Designing a minibinder for an ACT domain-containing protein

The target is an ACT domain-containing protein from Eubacteriales, and the sequence used may be just one domain of it. Its binding site combines strands with neighboring helices and loops.

Target sequence: MKQLSVFMENREGRLEEVLAVLKNNKVNIASLSLADTNEFGILRMLVNKPEAAYDALKRNGFSSRLTDVLAVKLSHRVGMLQELLEAICEVHINIEYMYALSTGGDDASMVLKTSNLEATEKTLRDKGVEIITPEEIGLDFD

Starting minibinder, 64 residues: GVRRRARFYRAQLEALRRARAEYGDDPLIVIVQGDFDFASEDDDAPLPEVSAMPLEEAVRRYGR

Predicted complex (target, then binder):
């Protein structure tokens, strides 16, 4: 699925401006994660209209990127997460980043960006890990 | 390493669970203060601070 990343300078009001651009373009947000460093923030989102959101943000002067990512469902069982991460490392796939989905509910869900998403998906499916579809988190790309 | 990545993910889940208990069904955002070095092999290296909060609160902190 597509992830939208917005690169925000450390200035007041930038998060509010991004959200307003998306709202004005009728883009729904299923998940948000903010990585806030000393120099800038990266807002990572799963949205229902990723290309429209990218274009609207570009028109409004924001630097953004669309990235292919995997979303996976994890049980709350101890050890499943470690087994998943070990399986990915055993096939020499780099995890570029990972974060928890912020959607509601009790389900543990994780977003992954790796050096080889096809190989990551195969490895996880072979381990019986459920890959989350956009429809399952309320995203409709049509 | 693997253990540090697992601790980072669990910290995010814990932050989300605590925020849901406090704020109910409000839309939430996960905040990571600083970068997480996924290339580090030091499983004992400290994690960045992780929290979760309602989106409206994040707008106040990172807005005006």

All structures and binding changes described here are computed predictions, not laboratory measurements. At the start, the binder's first helix lies against target L81, L85 and M98 to A100, its strand pairs with target L32 to D36, and its second helix covers target L15, E16 and L19. Each mutant is built from, and compared with, the best binder so far, called the template.

What does D35→E do in the loop after the binder's strand? The mutant comes out ahead in the prediction and becomes the template. Aspartate only grazes target T37, while the longer glutamate brushes target A35, I42 and R44. Elsewhere, binder R5 gains contact with target M98, and binder R10 eases off target L81. Attraction to the positive R44 may help, but such light contacts leave the cause uncertain.

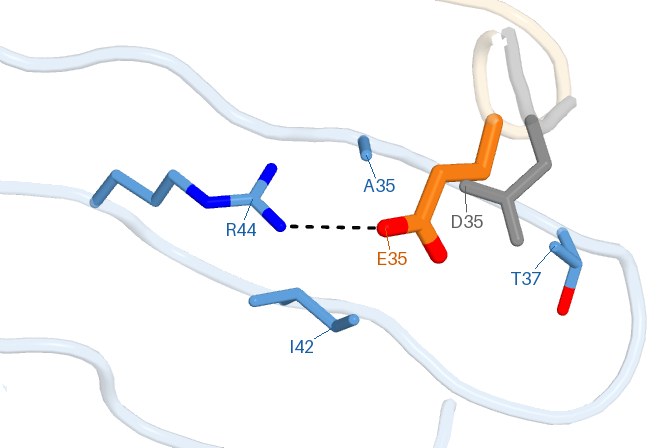
D35→E, with the old side chain in gray, the new one in orange, and target A35, T37, I42 and R44 in blue. Here and below, any dashes link polar atoms that lie close in one sampled model; the discussion ignores those that don't recur across predictions.

How does L13→V fare in the first helix? It ranks about the same, so the template stays. Leucine rests against target A108, whereas the shorter valine just reaches target A100. The leucine's contact seems to contribute little.

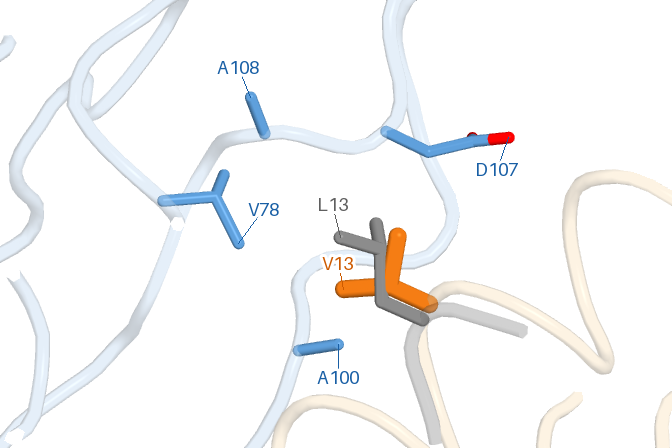
L13→V beside target V78, A100, D107 and A108.

What happens with V32→W/A58→F/G63→M? The calculation strongly disfavors this mutant, and it is dropped. In the template, strand residue V32 makes backbone hydrogen bonds with target L34 and D36, while in the second helix A58 lies near target L15 and G63 bonds to the backbone of target G13. With all three enlarged, the binder cannot be placed reliably on the target. Crowding is plausible, though no single mutation can be blamed.

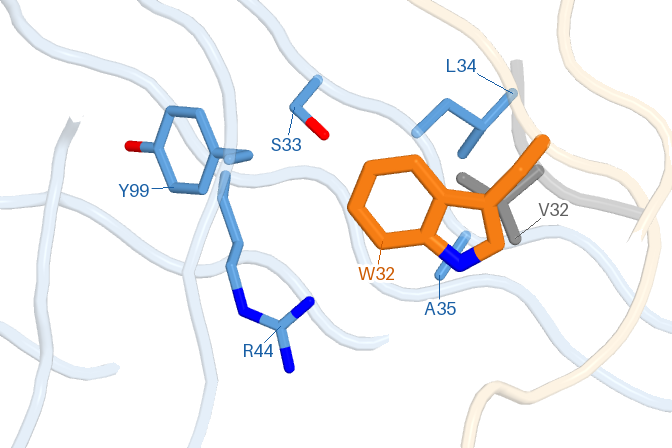
V32→W with target S33, L34, A35, R44 and Y99.

Does Y9→F, which removes a hydroxyl from the first helix, matter? The prediction is essentially level, and the template is unchanged. Phenylalanine fills the same largely hydrophobic pocket, lined by target L74, L81, M98, Y99, A100, S109 and M110. The hydrogen bond to the S109 backbone disappears, as does binder R5's contact with target M98, so neither looks essential.

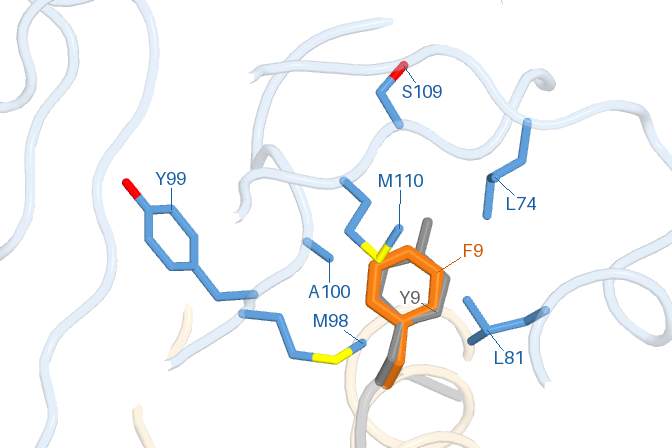
Y9→F among target L74, L81, M98, Y99, A100, S109 and M110.

And R5→K/Y9→L/V30→L, spanning the first helix and the strand? This mutant ranks better, and all three mutations are carried forward. Lysine lies against target I95 and M98 as arginine does. Binder L9 keeps target L81, Y99, A100 and M110 but gives up L74, M98 and S109. Binder L30 preserves the backbone pairing with target L32 and L34. Nearby, binder L13 gains target A100 and binder I29 loses target S33. A smaller pocket residue may let the helix settle differently, but the contacts do not single out a cause.

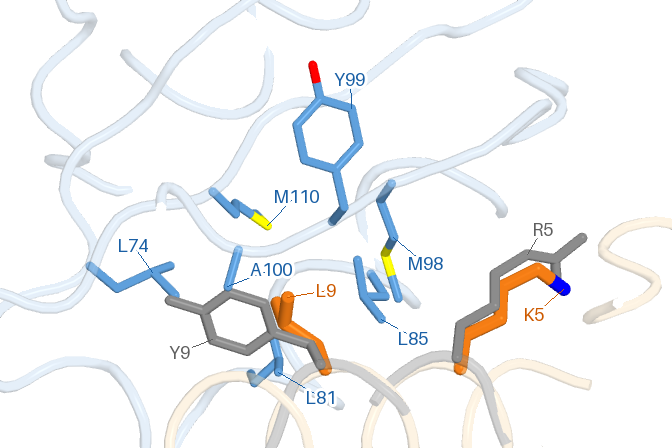
Y9→L and R5→K with target L81, L85, M98, Y99, A100 and M110.

What comes of F38→Y in the loop after the strand? The calculation has no real preference, so the template keeps phenylalanine. Both rings lie against target E96 and Y97. Tyrosine exchanges packing against target M98 for a hydrogen bond to its backbone, apparently an even trade.

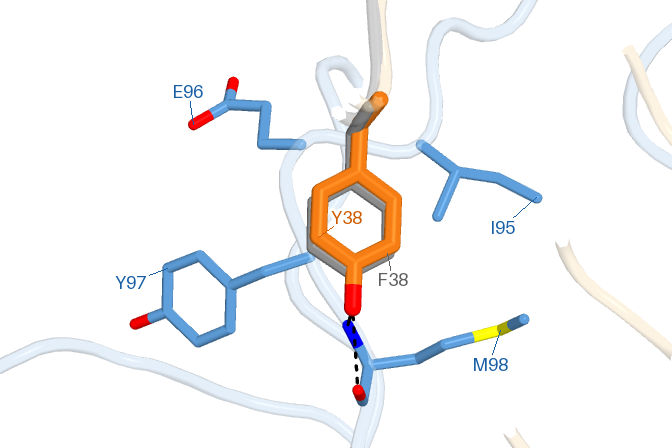
F38→Y beside target I95, E96, Y97 and M98.

How does the strand respond to the charge of L30→E? The ranking hardly moves, and leucine stays. Glutamate retains the backbone bonds to target L32 and L34 and the contact with target S33, and adds packing and a hydrogen bond at target A100. The position seems to work mainly through its backbone, and the new bond may only repay the cost of drawing a charge out of water.

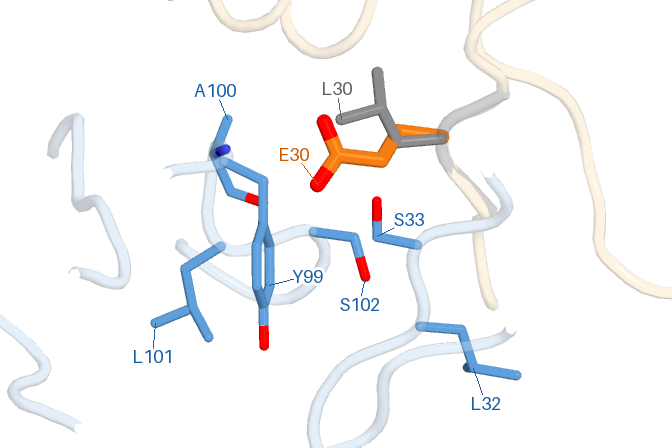
L30→E with target L32, S33 and Y99 to S102.

What about G63→R, near the end of the second helix? It is favored by the calculation and joins the template. Glycine only skims target G13, whereas arginine forms a salt bridge with target E16. Binder Y62 also gains packing and a hydrogen bond with target D36, and binder V2 reaches target C89. Pairing opposite charges probably helps secure this end of the helix.

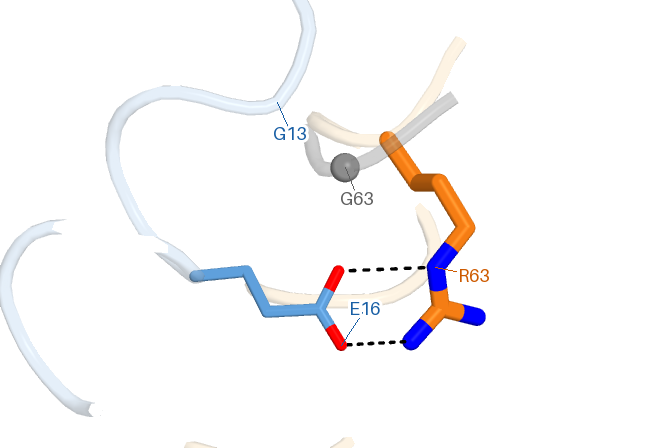
G63→R near target G13 and E16.

Where does V2→T/L16→R/G34→M land? It comes out behind in the prediction and is set aside. In the first helix, threonine keeps target L85 and E86 but loses Q82 and C89, while arginine trades contact with target A100 for hydrogen bonds to the backbone of target L101, T103, G105 and D107. Just past the strand, methionine loses glycine's backbone bond to target D36. Binder R20 also lets go of target T103. The losses may outweigh the new bonds, although the mutations cannot be judged separately.

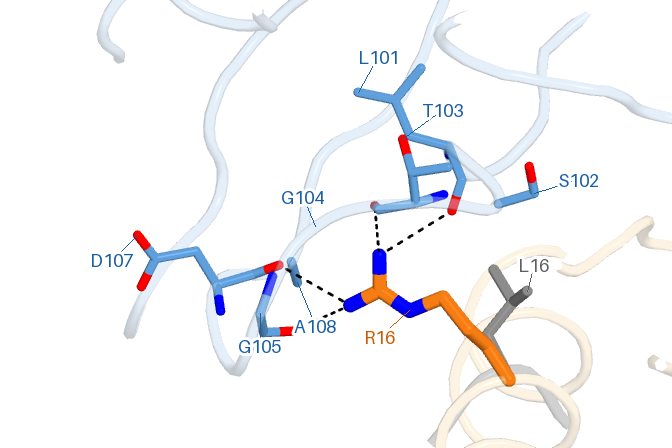
L16→R beside target L101 to G105, D107 and A108.

What is the effect of V2→S/Q12→F/I31→M? The mutant ranks far worse, and the template stands. Serine, like threonine, loses target Q82 and C89. Farther along the first helix, phenylalanine lies against target Y99 and A100 but cannot supply glutamine's hydrogen bond to the A100 backbone. In the strand, methionine makes fuller contact with target L34. The lost bond and the reduced cover of the target helix are plausible costs, though neither is tested alone.

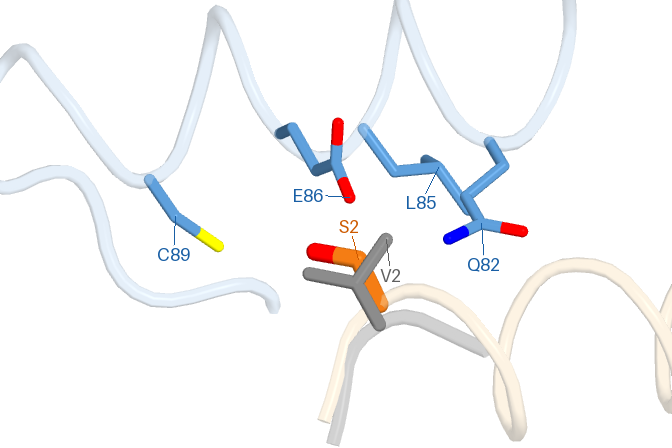
V2→S with target Q82, L85, E86 and C89.

Does R10→E/L13→F in the first helix shift the prediction? The result is about even, and neither mutation is kept. Binder position 10 only brushes target L81 with either charge. Phenylalanine adds target L74 and S109 to leucine's contacts with A100 and A108, and the hydrogen bond to target S102 passes from binder L28 to I29. More contact at position 13 brings no evident benefit here.

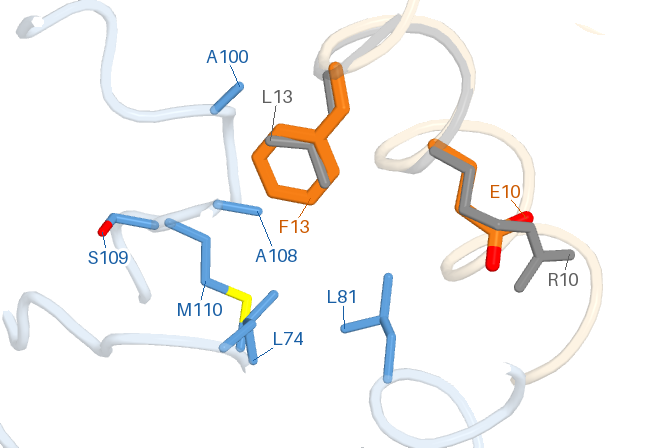
L13→F and R10→E with target L74, L81, A100, A108, S109 and M110.

How does A58→I do in the second helix? It is disfavored by the calculation, so alanine remains. Isoleucine presses against target L15, which alanine scarcely reaches, while distant binder V2 loses target C89. The bulkier, branched side chain may nudge the binder out of position or suit the helix less well.

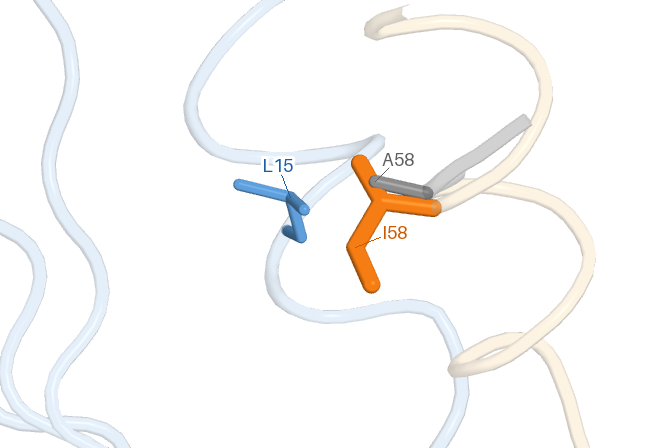
A58→I next to target L15.

What follows from P27→Q/F38→Y, in the loops on either side of the strand? The pair comes out ahead in the prediction and enters the template. Proline has no consistent target contact, whereas glutamine bonds to the backbone of target I29 and lies against target L32. Tyrosine bonds to the backbone of target M98, this time keeping the packing there and adding target I95. Binder L30 loses target S33. Since F38→Y alone is neutral on an earlier template, the gain may come from glutamine or from the combination.

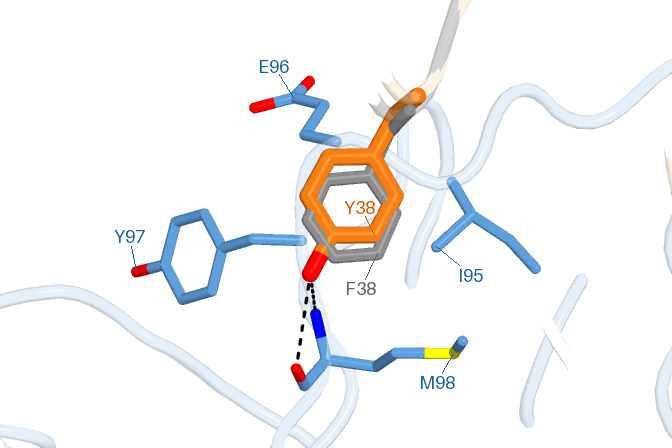
F38→Y, part of the double mutant, with target I95, E96, Y97 and M98.

And I31→N/Q33→F, both in the strand? This mutant ranks worse and is discarded. Asparagine gives up most of isoleucine's contact with target L34, and phenylalanine, like glutamine, only grazes target D36. Binder Y38 loses packing with target I95 and M98, though binder R3 and A6 gain target Q82. A polar side chain is probably a poorer partner for L34, but either mutation could be responsible.

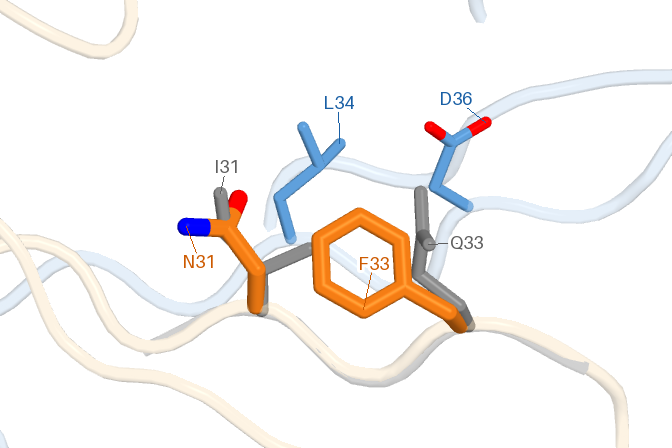
I31→N/Q33→F beside target L34 and D36.

What does Y38→I change in the loop? It ranks roughly level with the template, which keeps tyrosine. Isoleucine holds target I95 and M98 but loses E96, Y97 and the hydrogen bond. Meanwhile binder L9 swaps target A100 for M98, and binder R3 and A6 reach target Q82. Neither the ring nor its hydroxyl appears indispensable.

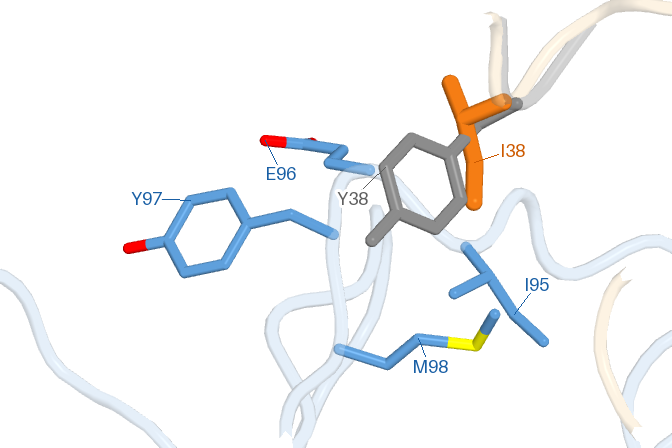
Y38→I with target I95, E96, Y97 and M98.

How does L13→V behave on the present template? Again the prediction is about unchanged, and leucine is retained. Valine keeps target A108 and loses A100, while binder A6 gains target Q82. This helix position seems tolerant of hydrophobic side chains of different sizes.

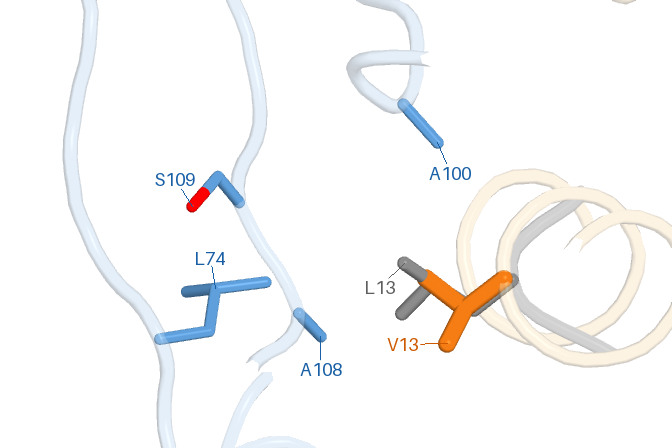
L13→V with target L74, A100, A108 and S109.

What results from L16→V/L30→W/Q33→Y? The mutant falls far behind in the prediction and is not kept. In the first helix, valine loses target S102 and hardly reaches A100. In the strand, tryptophan contacts target L15, L32, L34 and L43 but forfeits the backbone bonds to L32 and L34. Tyrosine bonds to target R44 and pairs with the backbone of target L34 and D36, the partners of binder V32 in the template. Binder Q27 loses its contacts too. This suggests a strand pushed out of register, though no one mutation is isolated as the cause.

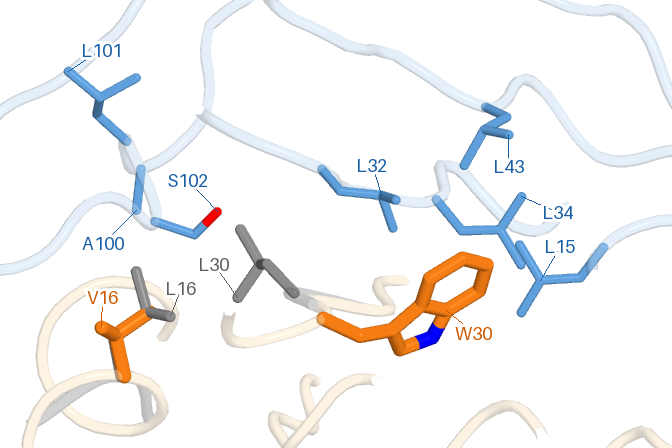
L30→W and L16→V with target L15, L32, L34, L43 and A100 to S102.

The best design overall is the template carrying R5→K/Y9→L/P27→Q/V30→L/D35→E/F38→Y/G63→R. It ranks far better than the start, and its interface is predicted with confidence.

Final sequence: GVRRKARFLRAQLEALRRARAEYGDDQLILIVQGEFDYASEDDDAPLPEVSAMPLEEAVRRYRR

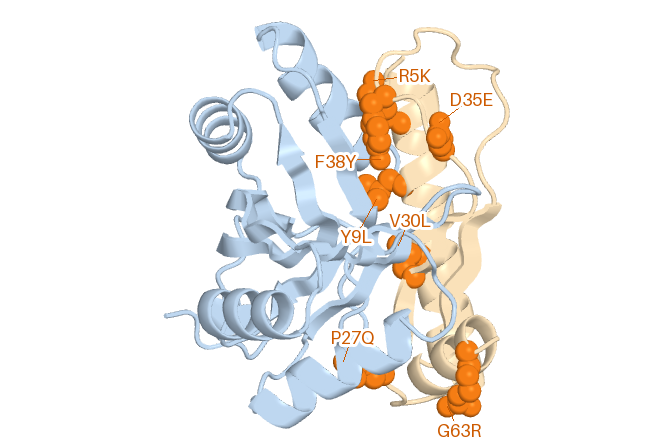
The final complex, with the target in pale blue, the binder in pale orange and the side chains that differ from the start as orange spheres.

What does this target want from a binder? The predictions favor a strand whose backbone pairs with target L32, L34 and D36 through binder positions 30, 32 and 34. Position 30 accepts leucine or glutamate, while hydrophobic I31 covers target L34. On either side, binder Q27 offers a hydrogen bond to the target backbone, E35 is preferred to aspartate, and position 38 takes an aromatic or aliphatic side chain near target M98.

Along the first helix, the favored pattern is valine at 2 against the target helix, leucine at 9 in the hydrophobic pocket, glutamine at 12 bonding to target A100, and leucine at 16, with hydrophobic latitude at 13. In the second helix, it is hydrophobic L55 and V59 over target L19 and L15, a small residue at 58, Y62 against target D36, and arginine at 63 opposite target E16.

The calculation argues against added bulk at binder position 58 and, on the evidence of combined mutations only, against tryptophan at 30 or 32, small polar residues at 2 or 31, and giving up the hydrogen bonds of Q12 or G34. Extra contacts do not reliably improve predicted binding, especially when they come at the expense of the strand pairing.